# Mutating a nanobody against ribosomal protein S23

The binder, a nanobody, covers a patch of the S23 ribosomal protein from Bacteroidota where helices and their connecting loops expose hydrophobic side chains among charged ones. All structures and effects described here come from computer prediction, and real binding may differ.

Target: MRDYKKYKVWELGHKISSMIYKLTSVFPKEEIYSLTSQMRRASYSIPSNIVEGCGRETDQEFKRYLTITRGSATELEYFLFLVKDLGIINQNDFDKVNENVNRVKRCLNNLINKI

Starting nanobody: EVQLQASGGGFVQPGGSLRLSCAASGSDFSSLVMGWFRQAPGKEREFVSAISESEYGFSYYADSVKGRFTISRDNSKNTVYLQMNSLRAEDTATYYCAPSSDGGGSGDYDYWGQGTQVTVSS

This is the structural model for those sequences.
Amino acid sequence: MRDYKKYKVWELGHKISSMIYKLTSVFPKEEIYSLTSQMRRASYSIPSNIVEGCGRETDQEFKRYLTITRGSATELEYFLFLVKDLGIINQNDFDKVNENVNRVKRCLNNLINKI
Amino acid sequence: EVQLQASGGGFVQPGGSLRLSCAASGSDFSSLVMGWFRQAPGKEREFVSAISESEYGFSYYADSVKGRFTISRDNSKNTVYLQMNSLRAEDTATYYCAPSSDGGGSGDYDYWGQGTQVTVSS
Repeated sequence: MRDYKKYKVWELGHKISSMIYKLTSVFPKEEIYSLTSQMRRASYSIPSNIVEGCGRETDQEFKRYLTITRGSATELEYFLFLVKDLGIINQNDFDKVNENVNRVKRCLNNLINKI
Repeated sequence: EVQLQASGGGFVQPGGSLRLSCAASGSDFSSLVMGWFRQAPGKEREFVSAISESEYGFSYYADSVKGRFTISRDNSKNTVYLQMNSLRAEDTATYYCAPSSDGGGSGDYDYWGQGTQVTVSS
């Protein structure tokens, strides 16, 4: 089994989760059960799926969880675009978070290709 | 418990500017989402803007004030600011600041203080 704390991609995913909770904390409360909840779920799914993959016995299972993690990162990227397009967040706040999502996606692709 | 004091209101001509301040006393200011609200006579209180904890400074604005108002915070002074530019008559209201305890944006809170009056008129 793998130690998830040794993976940069986990560390970046954890940072993204924190950033999304802070970002969504300024959203209108009407979004608590919609955009806020969906964005928070997509964000913590990134580190949580990496952690679950690290607890599995085979490299094949680990790779499968990394692929799921990439799906969650892509979903979060879409939500960021959506809330920017709707005017809920400005371009500067979008850029801060989206840069980190792109880093996660690159790290995931590199890690998946090495396994 | 957080105690809040809004100030900086006044009388201003259309197109003018004001900067509101909201000083907080008590603990945990840096961990609070802070918001600005306003209420004109005979109208319901409405959301103006919110700012996240100081590390990231994420902000949100009502459509009616986007591009004209800027929220900011200074945790070393336990203070939130609202820079109001290009003021219009419809911005006339009592302005209040309030914290949000659960990160729900507009704040759902029981104590708002006295507020500060902003009057925009020719």

Residues are numbered sequentially along each chain, without an antibody numbering scheme. Each mutant is made from, and compared with, the incumbent: the best design so far, initially the starting nanobody.

1. The first mutant combines Y56→D in CDR2 with S106→W in CDR3. Y56 rests against target M19 and K22 and makes a backbone hydrogen bond to target K96; S106 grazes target F27 and K29. Following these mutations, the binder is predicted to bind more weakly. Its position becomes uncertain, perhaps because aspartate cannot cover methionine as a ring does.

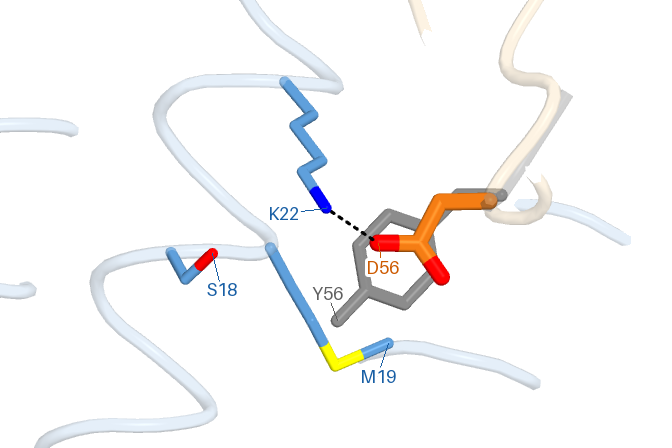
Y56→D near target S18, M19 and K22, with the old side chain gray, the new one orange and target residues blue. In every panel, a dashed line is a polar contact in that particular model; some don't hold up in repeat predictions, and the text doesn't count them.

2. S52→T alters a CDR2 residue that brushes target K22, S25 and V26, and G104→K a CDR3 residue skimming target S25, F27 and K29. Under this pair, predicted affinity falls sharply. No reliable complex emerges; the new lysine may be repelled by target K29.

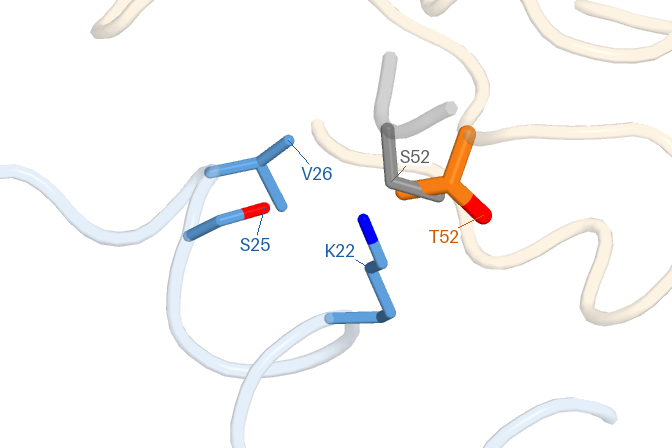
S52→T beside target K22, S25 and V26.

3. F58→L accompanies G104→D. In CDR2, F58 nestles among target M19, K22, L23, D93 and V97. Adding these mutations is expected to make binding much weaker. The binding mode is unresolved. Leucine is hydrophobic, but may fill this site less well than a flat ring.

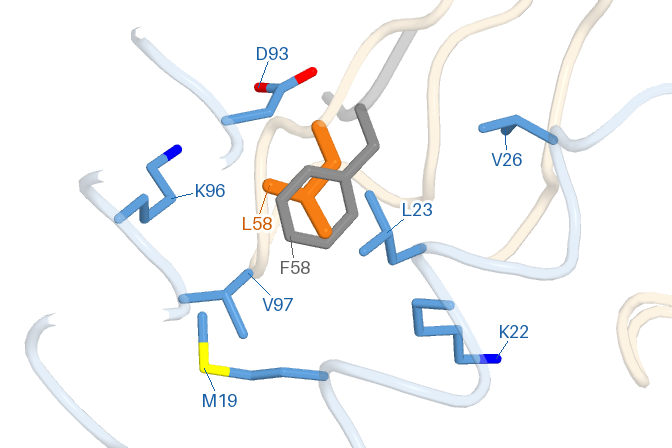
F58→L among target M19, K22, L23 and V97.

4. A50→V enlarges a CDR2 side chain lying against target V26, while F58→N replaces the ring. With both, the binder is predicted to bind far more weakly. It finds no dependable placement, plausibly because asparagine is too polar for target L23 and V97.

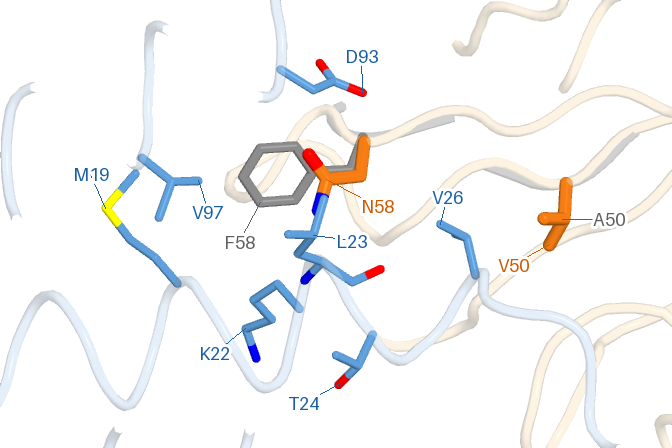
F58→N and A50→V with target L23, V26 and V97.

5. S52→M is paired with G105→S in CDR3, where the glycine shares a backbone hydrogen bond with target S25. Modelled affinity drops steeply. The complex is poorly defined, and crowding by the long methionine is one possible cause.

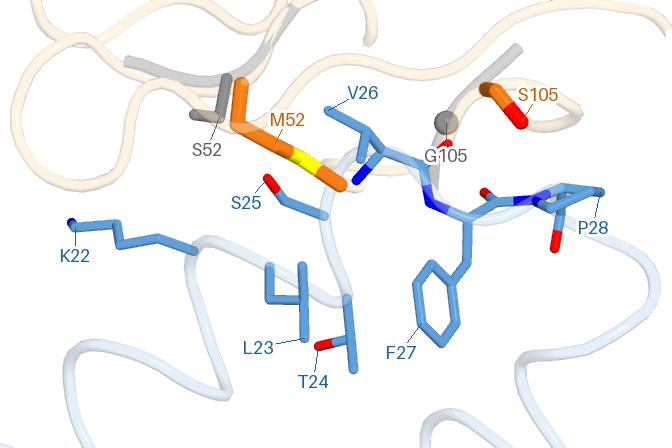
S52→M and G105→S near target K22, S25 and V26.

6. G103→S and S106→A change light CDR3 contacts, the first with target S25 and the second with target F27 and K29. These mutations should leave predicted binding about the same. S103 has no lasting contact, A106 meets target I32, and the binder's G104 backbone hydrogen-bonds to target R40. The new contacts bring no clear benefit, and the incumbent stays.

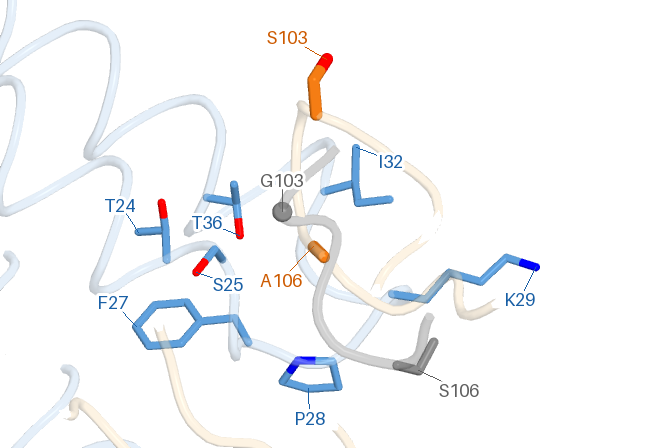
S106→A and G103→S near target S25, K29 and I32.

7. F58→R comes with S59→W, at a CDR2 residue whose backbone hydrogen-bonds to target D93. Following these changes, the binder is expected to bind much more weakly. Its orientation is unsettled. A charge in the hydrophobic site or a bulky neighbour could each be responsible.

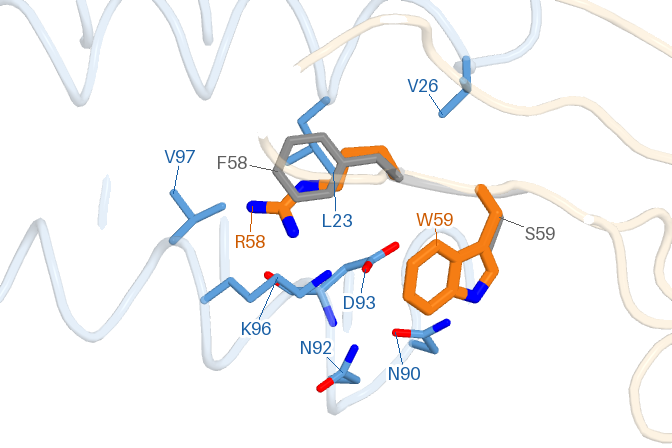
F58→R and S59→W near target L23, N90 and D93.

8. E53→R changes a CDR2 residue salt-bridged to target K22, and F58→E changes the ring next to target L23. Under this pair, computed affinity goes far down. No trustworthy arrangement appears. Arginine would face a like charge, and glutamate would be costly to bury.

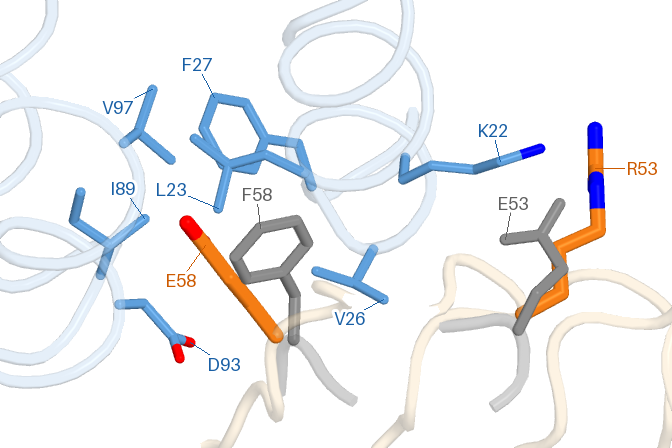
F58→E and E53→R near target K22, L23 and D93.

9. F58→T joins D108→S, at the CDR3 aspartate that forms a salt bridge with target K29. Adding both is predicted to weaken binding greatly. The fit is indeterminate, probably reflecting the removal of hydrophobic surface and a charge pair together.

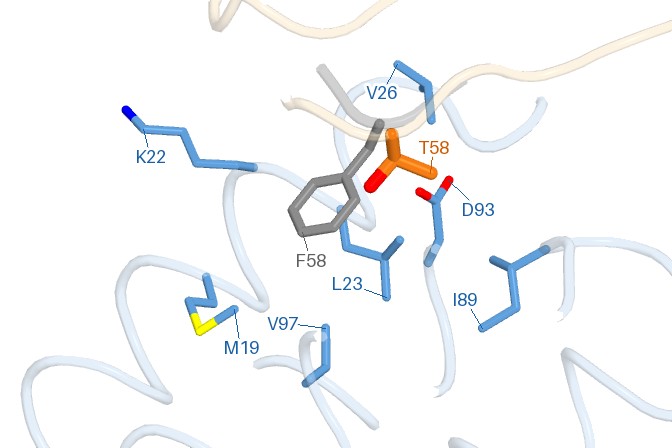
F58→T among target M19, L23 and V97.

10. F58→A trims the ring beside target L23 to a methyl group, while G104→V adds a branched side chain near target S25. The binder is predicted to hold far more weakly. It cannot be placed with confidence; alanine would likely leave a cavity.

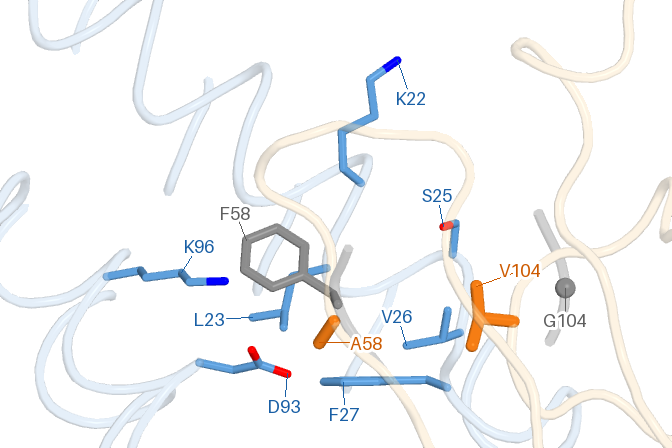
F58→A and G104→V with target L23, S25 and F27.

11. F58→Y adds a hydroxyl to the same ring, and S106→L enlarges the residue grazing target F27 and K29. Predicted affinity goes down sharply. No clear binding mode remains, so keeping an aromatic ring is not enough, at least alongside L106.

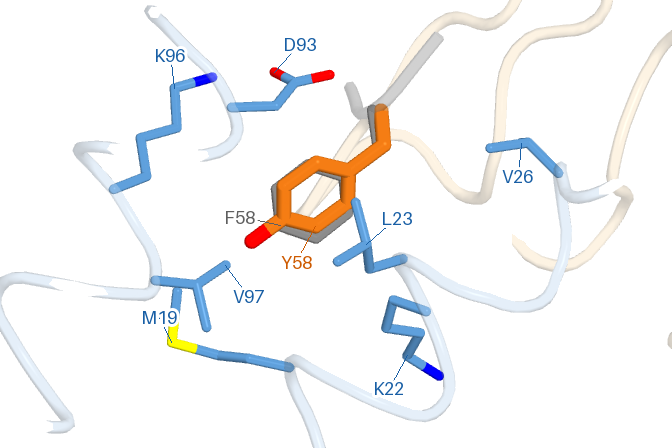
F58→Y among target M19, L23, D93 and V97.

12. G105→Y and S106→F put adjacent rings where CDR3 meets target S25, F27 and K29. They are expected to make binding much weaker. The complex is uncertain, possibly because the loop cannot accommodate so much bulk.

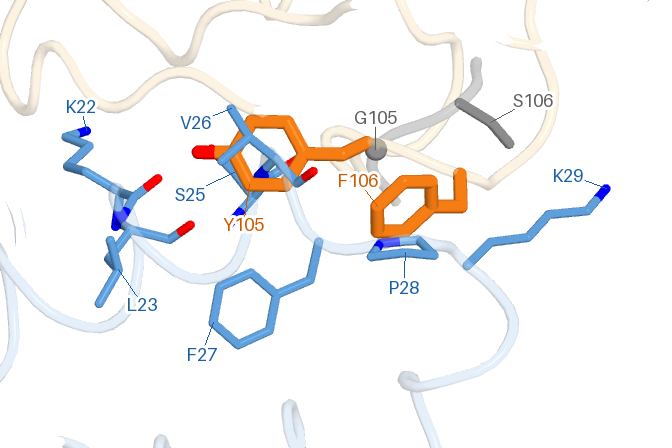
G105→Y and S106→F near target S25, F27 and K29.

13. S52→V and G104→S alter two residues that lightly touch target S25 and its neighbours. Following these mutations, the binder is predicted to bind more weakly. V52 keeps the same faint contacts, and S104 has no persistent partner. The binder's S106 gains a backbone hydrogen bond with target S25, but its A50 leaves target V26, a loss that may outweigh the gain.

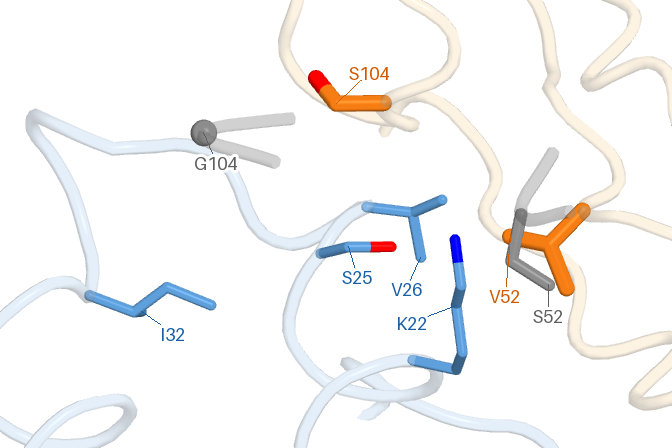
S52→V and G104→S near target K22, S25 and V26.

14. G57→S and S59→T both lie in CDR2, where G57 brushes target D93 and the S59 backbone hydrogen-bonds to it. Under this pair, predicted affinity goes up. S57 still only brushes D93, while T59 keeps the backbone bond and adds a hydrogen bond to target N90. The binder's framework Y60 also reaches target F27. Threonine's methyl group may help orient its hydroxyl, though neither mutation is tested alone. This mutant becomes the incumbent.

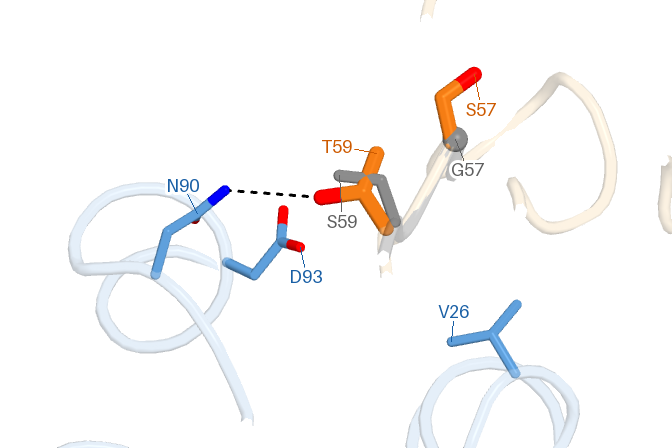
S59→T and G57→S beside target N90 and D93.

15. F58→M is combined with G104→M. In the incumbent, F58 also contacts target K96, and G104 just skims target S25. Adding these mutations should make predicted binding far weaker. No convincing complex forms; flexible methionine may be a poor substitute for a rigid ring.

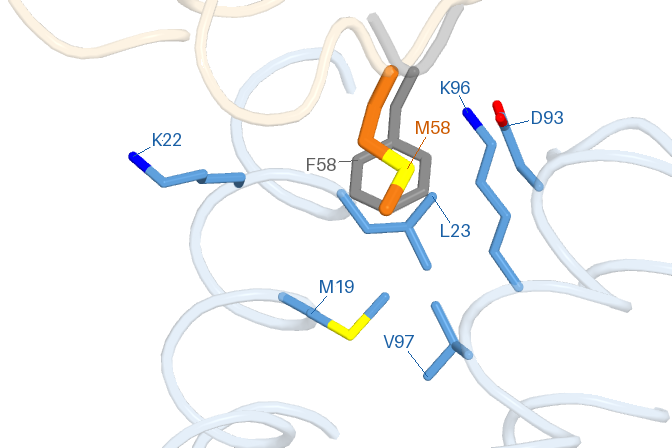
F58→M among target M19, L23, K96 and V97.

16. E53→D shortens a residue that now simply rests on target K22, and G105→D replaces one that now grazes target S25 and I32. Following these mutations, the binder is predicted to bind more strongly. It shifts on the target: D53 stays against K22, while D105 lies on target P28 and hydrogen-bonds to the backbone of target K29. The binder's G104 gains a backbone hydrogen bond with target F27. This anchoring of CDR3 appears to outweigh three losses: the D108 salt bridge to target K29, and the contacts of F58 with target K96 and Y60 with target F27. Both mutations pass into the new incumbent.

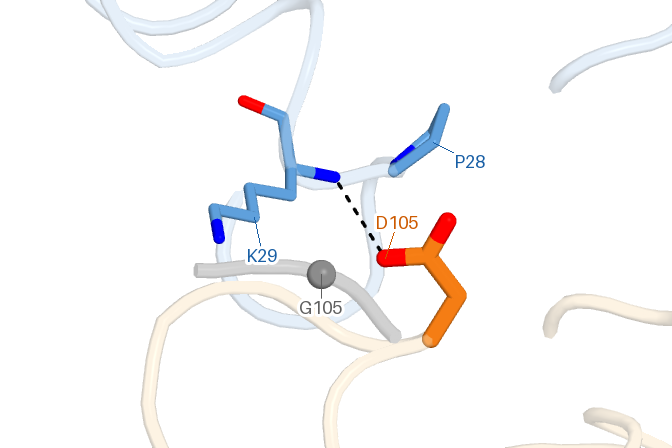
G105→D beside target P28 and K29.

17. I51→V shortens a CDR2 residue in slight contact with target V26, and F58→Y again adds a hydroxyl to the ring beside target L23. Computed affinity falls steeply. The binder's placement is unreliable. Tyrosine has now fared badly with two different partners, suggesting that the site cannot accommodate its hydroxyl.

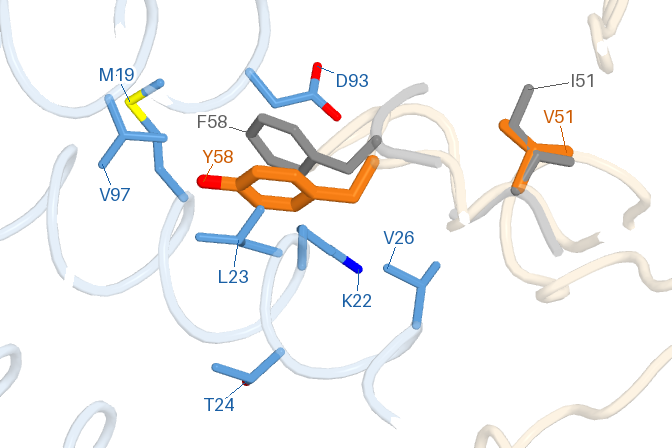
F58→Y and I51→V near target L23, V26 and D93.

18. S52→L enlarges the residue brushing target K22, S25 and V26, and D105→T replaces the aspartate against target P28 and K29. Adding them is expected to make binding much weaker. The interface is unresolved. Threonine may not reproduce aspartate's hydrogen bond, and leucine may crowd CDR2.

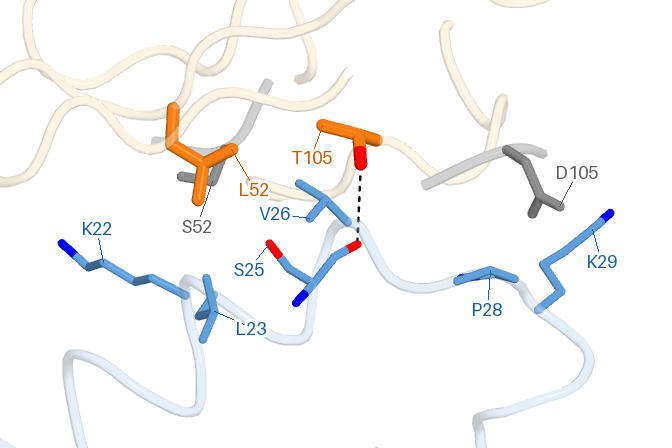
S52→L and D105→T near target V26, P28 and K29.

19. Y56→Q replaces the ring lying on target M19 and K22, and D105→V the aspartate bonded to the backbone of target K29. With both, the binder is predicted to bind far more weakly. Q56 only grazes M19, and V105 has no stable contact. The binder's D102 gains a backbone hydrogen bond with K29, but its V33, T59 and G104 lose their contacts with target S25, N90 and F27, respectively. Removing both a ring and a hydrogen-bond acceptor seems to loosen the interface widely.

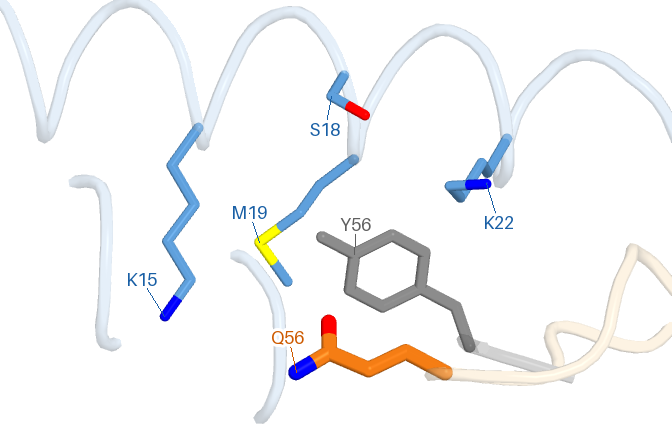
Y56→Q near target K15, M19 and K22.

The best design is mutant 16, carrying E53→D, G57→S, S59→T and G105→D. It is predicted to bind far more strongly than the starting nanobody, with a confidently modelled interface.

Final nanobody: EVQLQASGGGFVQPGGSLRLSCAASGSDFSSLVMGWFRQAPGKEREFVSAISDSEYSFTYYADSVKGRFTISRDNSKNTVYLQMNSLRAEDTATYYCAPSSDGGDSGDYDYWGQGTQVTVSS

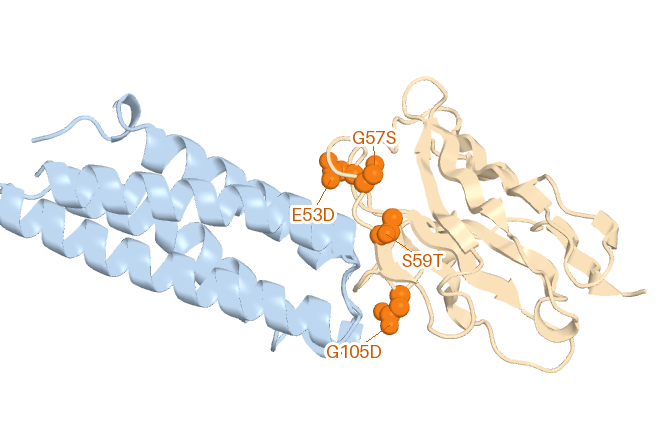
The final complex, with the target pale blue, the binder pale orange and side chains that differ from the start as orange spheres.

Because the mutations come in pairs, preferences at single positions are inferences. The predictions favor an aromatic core: binder F58 in the site formed by target M19, K22, L23, D93 and V97, and Y56 over target M19 and K22. Every mutant replacing either ring fares worse. Binder A50 and Y60 cover target V26, with Y60 extending to target P28 and I88, while V33 meets target S25 and K66 hydrogen-bonds to the backbone of target G87.

Around this core, the predictions favor short polar side chains. Binder T59 bonds to target N90 and D93, D53 rests against target K22, and D105 and D102 engage target K29 through a hydrogen bond and a salt bridge. Glycine is favored at binder position 104, whose backbone pairs with target F27. The changes to avoid are losing the two rings, enlarging S52 or G104, placing bulky residues at 105 or 106, and putting positive charge opposite the target's lysines.